# Substitutions in a minibinder against a DUF4154 protein

The target is a bacterial DUF4154 domain-containing protein.

Target sequence: MAARIVGRAATLAALACAFGVPAGAQSTLVERQSKVEAAFLRNFARYVSWPAQAFTDESGPWNVCVIDDNHFDASLEQTFQGRLEQGRPFAVRRAVSPEALSSCHIVFVGGVSPALRRAALTQVRGRPVLTVGNTPDFLAEGGVVRLLAGERIEMSINLDQARRASLGIPAKLLEVSNEVIENGSLRRLR

Starting binder: MTEKEKFKKLAKEIKEEYEKVKKEKTEDSPTKLYLLDTMIYIVELLGEENYRQLKFFYDGLKN

In silico complex, binder last:
């Protein structure tokens, strides 16, 4: 009688420890952050202007590339399915290395190592690629858009880098931005 | 109208659109529900400081 009760108590304690771990809460938060990030990527295609030479033909797809290990679940592709922006469908690519970024229009660089992040930015430097990252130093590293989708959604844009990439950033996008770098100076807008 | 008032109005519209899309059950409904769920996350958990970003998402959904 007593041994069975003790064994059940140990089992309940193990289950309580499993339920007490906040791993599920962290997973849900990352999942929600990545959905916000994907939604922004889709909307950037609507508002940002690329030069015509960035596309191989007049109706070729937006190439949306992510280089980020397991940050996005299957909802990434669902964000882009069945919709055209400016008459173009989307092609989503999950890049495993910077070399796979050669034909991208939008590149998301997630919370990867600093070395991988810098290699990705170097790969696309000077080309008409909208680079989007979720790390604090992303703009200082040469990225165009820093998107922090945590407790608050904060978007910062380096207009100098956008200009070097031949990308047009419209006023509509600046209206949702918190900070802008222009002519080497940081301005807080929101 | 203040941004707080605009946020409340937009939040109501987003929740109504969620229920509408859930009832329609079209081919687009799963994608729309994912996007609207993201907006409801902003409304309920992050709050009114994100009004401009919320509007940016919702305008993109409406095309």
């Amino acid at each position: 009688m007593a041994a069975r009760i003790v064994g059940r108590a140990a089992t309940l304690a193990a289950l309580a420890c499993a339920f007490g771990v906040p791993a599920g809460a962290q997973s849900t938060l990352v999942e929600r952050q990545s959905k916000v990030e994907a939604a922004f990527l889709r909307n950037f295609a609507r508002y940002v202007s690329w030069p015509a030479q960035a596309f191989t033909d007049e109706s070729g797809p937006w190439n949306v590339c992510v280089i980020d290990d397991n940050h996005f679940d299957a909802s990434l592709e669902q964000t882009f399915q069945g919709r055209l922006e400016q008459g173009r469908p989307f092609a989503v690519r999950r890049a495993v290395s910077p070399e796979a970024l050669s034909s991208c229009h939008i590149v998301f660089v997630g919370g990867v190592s600093p070395a991988l992040r810098r290699a990705a930015l170097t790969q696309v430097r000077g080309r008409p690629v909208l680079t989007v990252g979720n790390t604090p130093d992303f703009l200082a590293e040469g990225g165009v858009v820093r998107l922090l989708a945590g407790e608050r959604i904060e978007m910062s844009i380096n207009l100098d880098q956008a200009r070097r990439a031949s990308l047009g950033i419209p006023a509509k996008l600046l209206e949702v931005s918190n900070e802008v770098i222009e002519n080497g100076s940081l301005r807080r807008l929101r | 109208m203040t941004e707080k008032e605009k946020f409340k109005k937009l939040a109501k519209e987003i929740k109504e659109e969620y229920e509408k899309v859930k009832k329609e059950k079209t081919e687009d409904s799963p994608t729309k529900l994912y996007l609207l769920d993201t907006m409801i996350y902003i409304v309920e958990l992050l709050g009114e400081e994100n009004y401009r970003q919320l509007k940016f998402f919702y305008d993109g959904l409406k095309n």

All structures and outcomes here are computed predictions, unverified by experiment.

## Binder helix 3 and the preceding loop

Trial 1. True or false: the D37Q, N50Y, F56H variant is predicted to outperform the starting design in binding.

Prediction: False, it would underperform. Binder F56 nestles among target F40, N43, Y47, L173 and V176, a largely hydrophobic pocket that probably suits polar histidine less well. However, binder N50, hydrogen-bonded to the target's I153 backbone, and D37, grazing target K35, change too. The variant cannot be placed reliably, so the cause stays open.

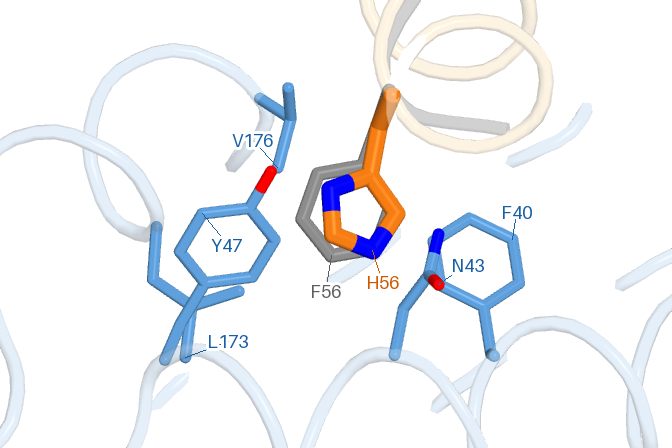
F56H overlaid on the earlier pose, with the old side chain gray, the new one orange, and target F40, N43, Y47, L173 and V176 blue. Each close-up shows one of several predicted models, with close polar atoms joined by dashes; the text goes by what most predictions agree on, which may be fewer bonds.

Trial 2. Do L46V and F57L leave predicted binding intact?

Prediction: Yes, and they improve it greatly. In the binder's loop, valine only brushes target E151 and I153, where leucine rested. Binder L57 keeps phenylalanine's contacts with target A39 and F40, while neighbouring F56 gains target K172. Less bulk may let helix 3 settle better, though neither substitution is isolated. This variant becomes the current lead.

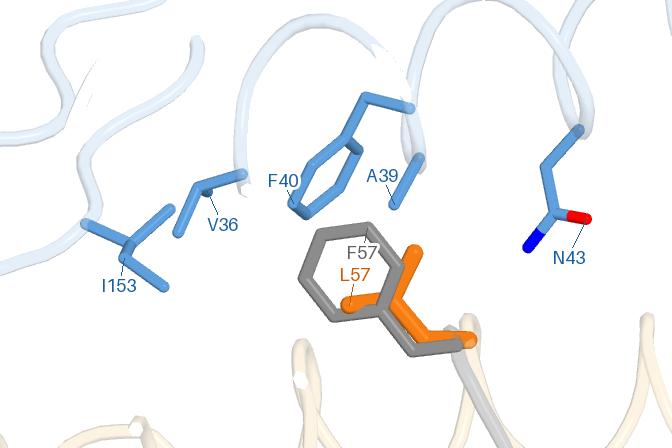
F57L beside target A39 and F40.

## Along binder helix 2

Trial 3. Is the I42W, N63Q variant predicted to be affinity-enhancing, affinity-reducing or neutral?

Prediction: Strongly affinity-reducing. Tryptophan keeps isoleucine's contacts with target V36 and I153 and adds A149. The binder's terminal Q63 leans on target R46 and forms a backbone hydrogen bond to R83. These gains do not explain the loss, although the large ring may crowd the interface.

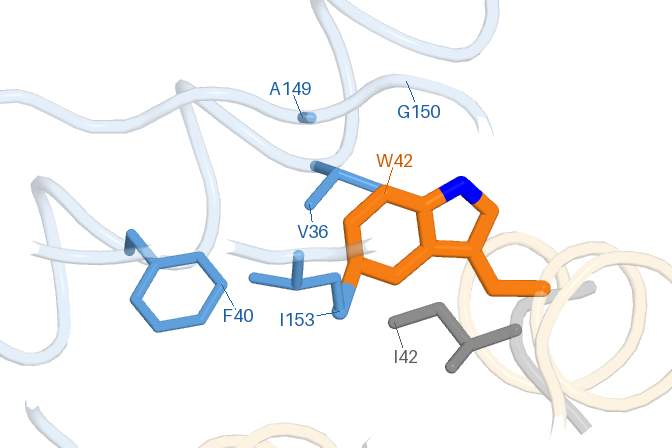
I42W among target V36, A149 and I153.

Trial 4. True or false: I42G is expected to bind better than the current lead.

Prediction: True, it would outperform it. Glycine gives up packing against target V36 and I153, but its backbone hydrogen-bonds to target R32. Binder V43 now meets target I153, and binder D28 reaches target R83. Removing the side chain may allow a closer fit. I42G is carried forward.

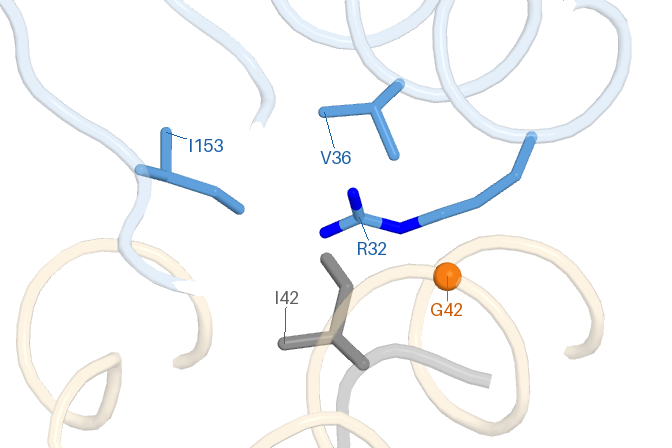
I42G with target R32, V36 and I153.

Trial 5. Does modelled binding stay intact with Y34Q, T38E and L61Y?

Prediction: No, it is severely impaired. Binder Q34 keeps target S75 and Q78 but loses the ring's contact with K35. Binder E38 trades target V36 for A39 and T79, while position 61 retains its backbone bond to target R83. The binder shifts, perhaps because a long, charged glutamate fits poorly where threonine sat.

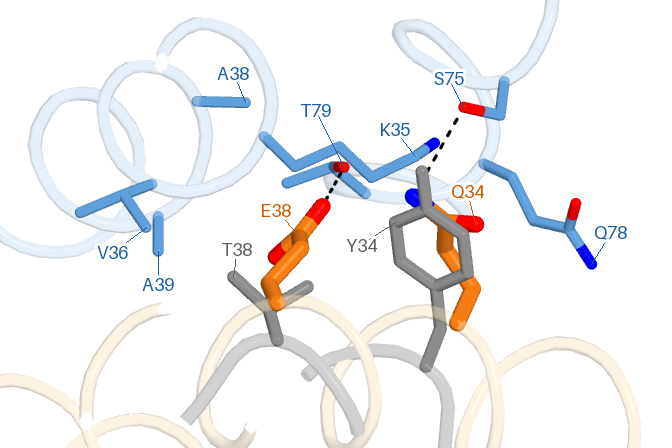
Y34Q and T38E near target K35, V36, S75, Q78 and T79.

## The hydrophobic pocket and the binder's loop

Trial 6. Classify the predicted effect of K15N, F56M and L61S on affinity: enhancing, reducing or neutral?

Prediction: Sharply reducing, with no dependable placement of the binder. In the current lead, K15 has no stable target contact and L61 bonds to target R83 through its backbone. That makes F56M the main suspect, since flexible methionine may not replace a flat ring among target F40, F44 and Y47.

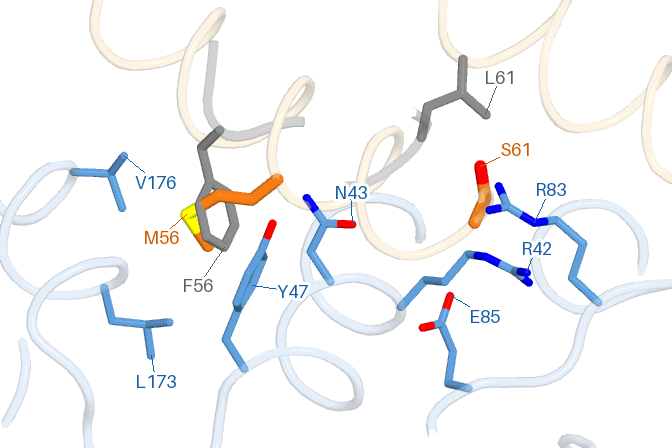
F56M and L61S overlaid on the earlier pose, near target N43, Y47, R83 and L173.

Trial 7. True or false: K15M with E49D is predicted to outperform the current lead.

Prediction: False, it would fall far short. Binder E49 lies against target R152, and aspartate, equally charged but shorter, holds no lasting contact. Binder M15, in helix 1, merely skims target A13, and the pose shifts. Lost reach in the loop is a plausible cause.

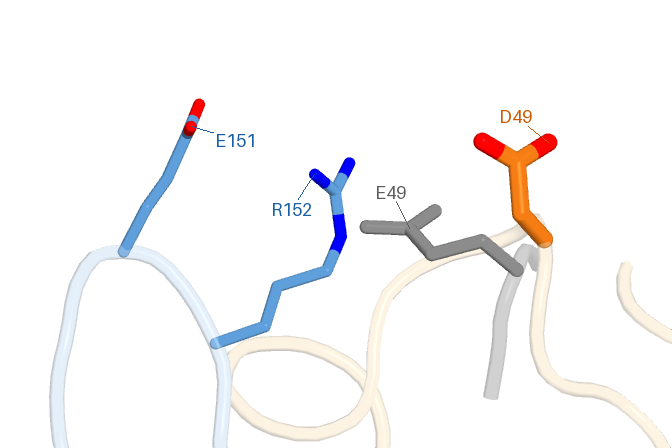
E49D beside target E151 and R152.

Trial 8. Do Y34M, N50L and F56I preserve predicted binding?

Prediction: No, they impair it greatly, and the binder's position becomes uncertain. Methionine lacks the hydroxyl that tyrosine offers target S75, leucine's side chain cannot copy asparagine's bonds to the target's E151 and I153 backbone, and isoleucine brings no ring to the pocket. Any of these could matter.

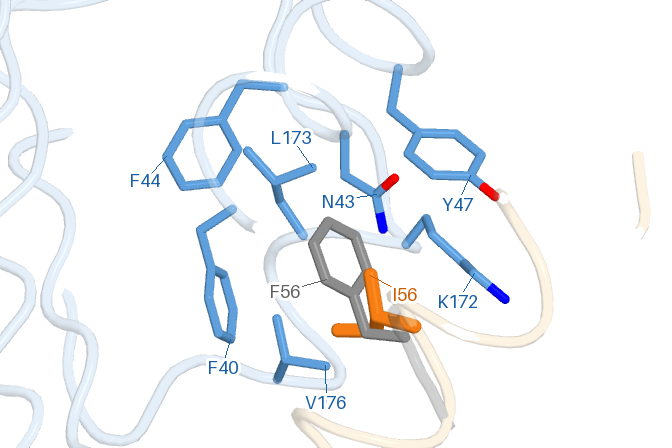
F56I overlaid on the earlier pose, among target F40, F44, Y47 and L173.

Trial 9. Is V46Q with R52E expected to enhance affinity, reduce it or be neutral?

Prediction: Affinity-reducing. Binder R52 sits near target R190, so reversing its charge looks attractive. Yet arginine also packs against R190, which glutamate hardly reaches. Binder Q46 keeps target R32 but loses E151. Lost packing may outweigh any relief from repulsion.

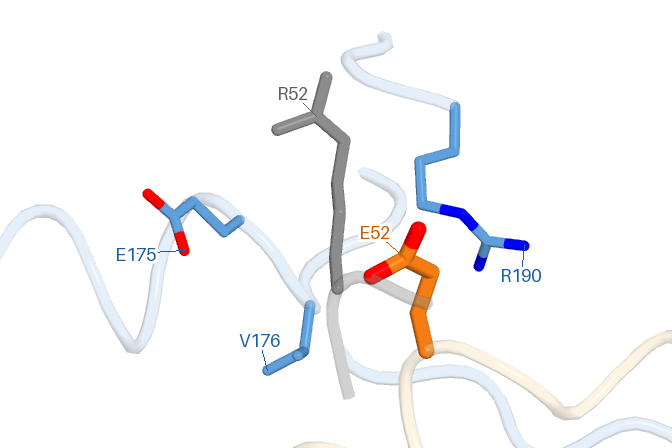
R52E with target E175, V176 and R190.

## The patch around target Q78 and the wider helical face

Trial 10. True or false: Y34H with E49K is predicted to bind better than the current lead.

Prediction: False, it would underperform. Binder H34 loses target K35 and hydrogen-bonds to T79 instead of S75. Binder K49 loses target R152, plausibly through repulsion between positive charges. The shifted pose adds a salt bridge from binder E44 to target R32, apparently too little to compensate.

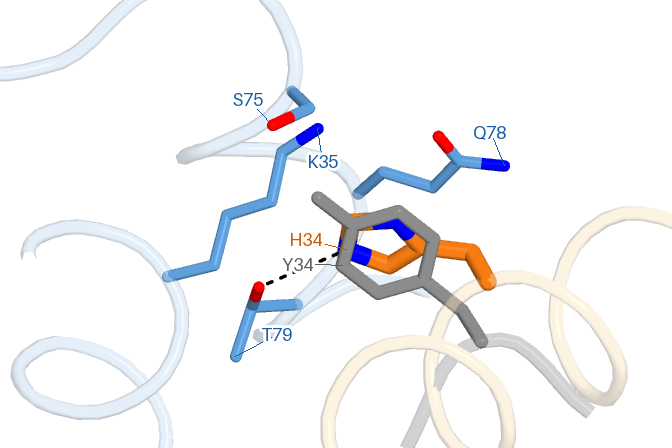
Y34H with target K35, S75, Q78 and T79.

Trial 11. Does Y34H alone leave modelled binding intact?

Prediction: No, it impairs binding. Histidine again bonds to target T79 and lets go of K35. The binder shifts, separating its D28 from target R83 and its L35 from target A39. In this background, the larger tyrosine seems to seat helix 2 better.

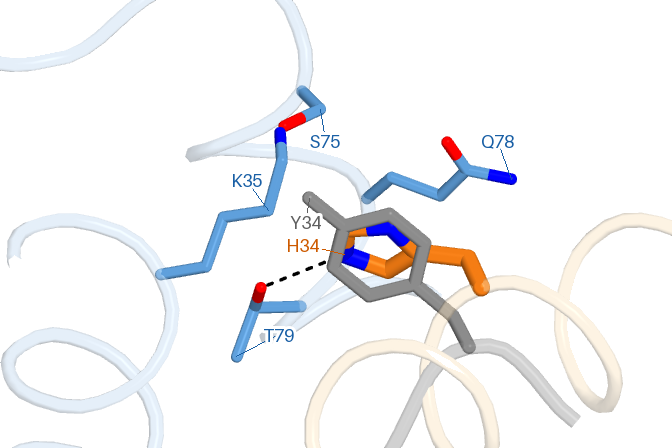
Y34H beside target K35, S75, Q78 and T79.

Trial 12. Classify D28Y with F56N by predicted affinity: enhancing, reducing or neutral?

Prediction: Strongly reducing, and no trustworthy pose emerges. Small, polar asparagine is probably a poor filler for the hydrophobic pocket. D28Y also removes a negative charge beside target R83, so both may contribute.

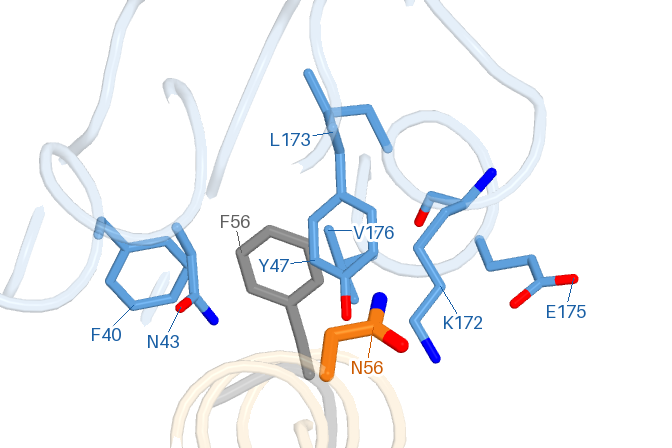
F56N overlaid on the earlier pose, among target F40, Y47, L173 and V176.

Trial 13. True or false: L45E is expected to outperform the current lead.

Prediction: False, the two would roughly tie. Neither side chain, at the end of binder helix 2, engages the target steadily, which probably explains why the charge is tolerated. The current lead stays.

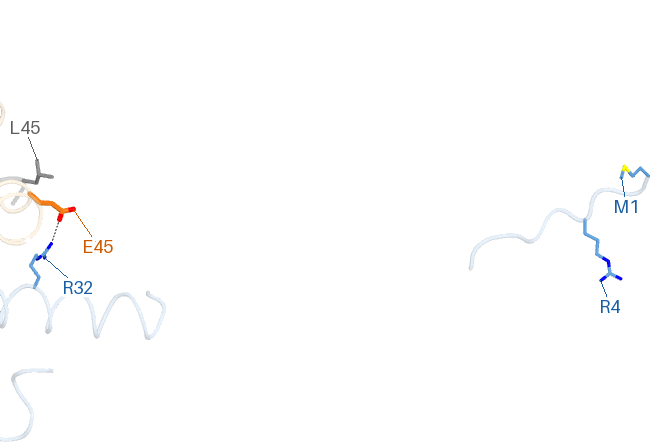
L45E with target M1, R4 and R32.

Trial 14. Does T31H leave predicted binding intact?

Prediction: No, it weakens it. Like threonine, histidine rests on target Q81 and hydrogen-bonds to its backbone, so local contacts offer no explanation. The larger residue may displace helix 2: the pose moves, and binder D28, L35 and G42 lose target R83, A39 and R32, respectively.

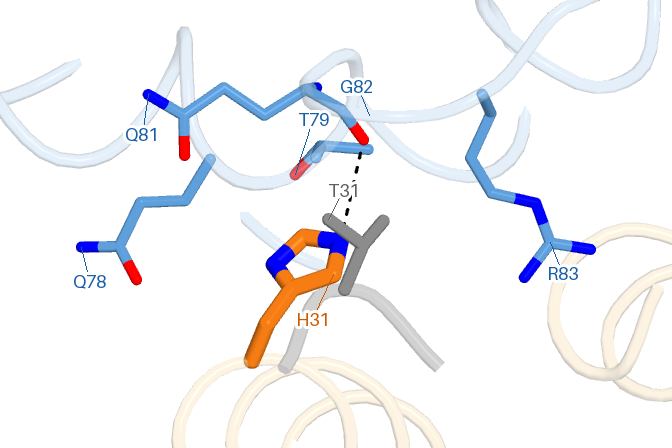
T31H near target Q78, Q81 and R83.

Trial 15. Is the Y34H, L45E, V46L variant predicted to be affinity-enhancing, affinity-reducing or neutral?

Prediction: Affinity-enhancing. Binder H34 bonds to target T79, this time keeping K35, and binder E45 still has no steady partner. Binder L46, the starting residue restored, lies against target E151 and I153, while binder D37 gains a salt bridge to target R32. Since Y34H alone hurts and L45E alone ties, leucine or its interplay with them plausibly helps, but V46L is not tested alone. All three are carried forward.

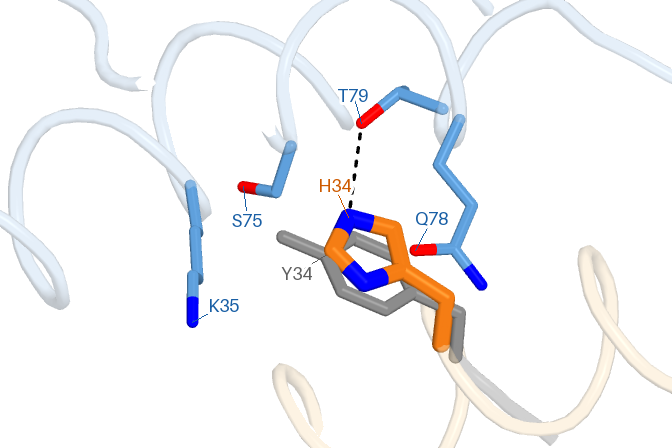
Y34H among target K35, S75, Q78 and T79.

## Around target F40 and N43

Trial 16. True or false: Y41Q with F56T is predicted to outperform the current lead.

Prediction: False, it would underperform. Binder T56 keeps the backbone bond to target N43 but none of the ring's packing. Binder Q41 makes only glancing contacts where tyrosine covered target R32 and V36. A new salt bridge from binder E45 to target R32 seems unable to offset the missing rings.

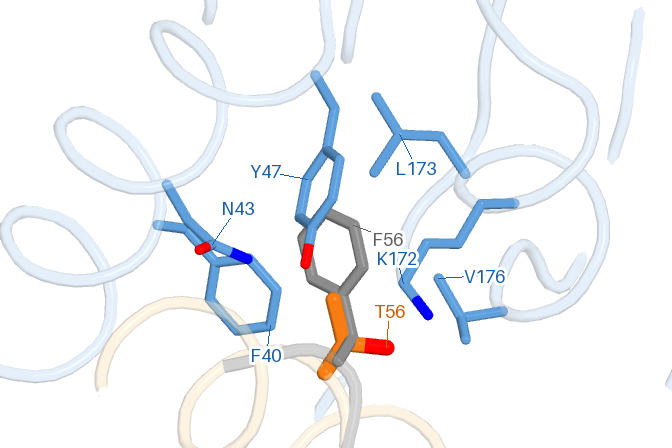
F56T among target F40, N43, Y47 and V176.

Trial 17. Do Q53Y and G60L leave computed binding intact?

Prediction: No, they impair it severely. Binder Y53 adds contacts with target M155 and N178, and binder L60 meets target N43, R46 and Y47. However, glycine's backbone bond to target R83 disappears, as do links from binder D37, N50 and R52 to target R32, E151 and E175. The extra bulk may strain the surrounding fit.

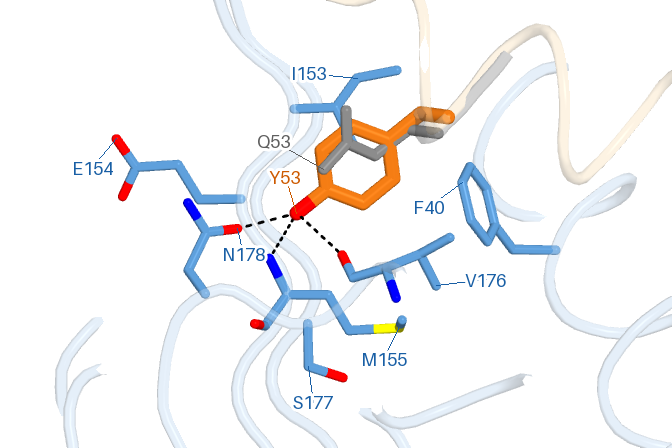
Q53Y near target F40, I153, M155, V176 and N178.

## The whole interface

The best design comes from trial 15. It differs from the start by Y34H, I42G, L45E and F57L and is predicted to bind far better.

Final binder: MTEKEKFKKLAKEIKEEYEKVKKEKTEDSPTKLHLLDTMIYGVEELGEENYRQLKFLYDGLKN

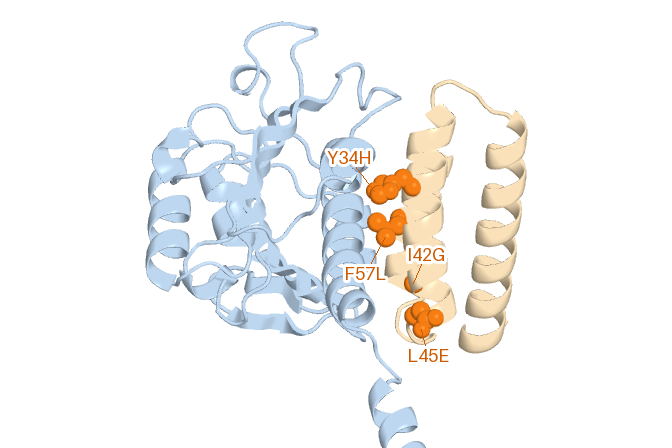
The final complex, with the target pale blue, the binder pale orange and side chains that differ from the start as orange spheres.

The predictions favor phenylalanine at binder position 56, in the pocket lined by target F40, Y47, L173 and V176. Every variant replacing it fares worse, though each carries other substitutions. They also favor glycine at 42 and threonine over histidine at 31. Position 34 appears to suit a ring that can hydrogen-bond, with the choice depending on other residues, while 45 accepts leucine or glutamate.

Combined substitutions give more tentative support to leucines at binder positions 46 and 57, a compact T38, an aromatic Y41, a glutamate at 49 long enough to reach target R152, and N50 and Q53 for bonding to the target's backbone. They argue against bulky residues at binder positions 42, 53 and 60, even when these add contacts, and against reversing the charge of binder R52 without considering its packing.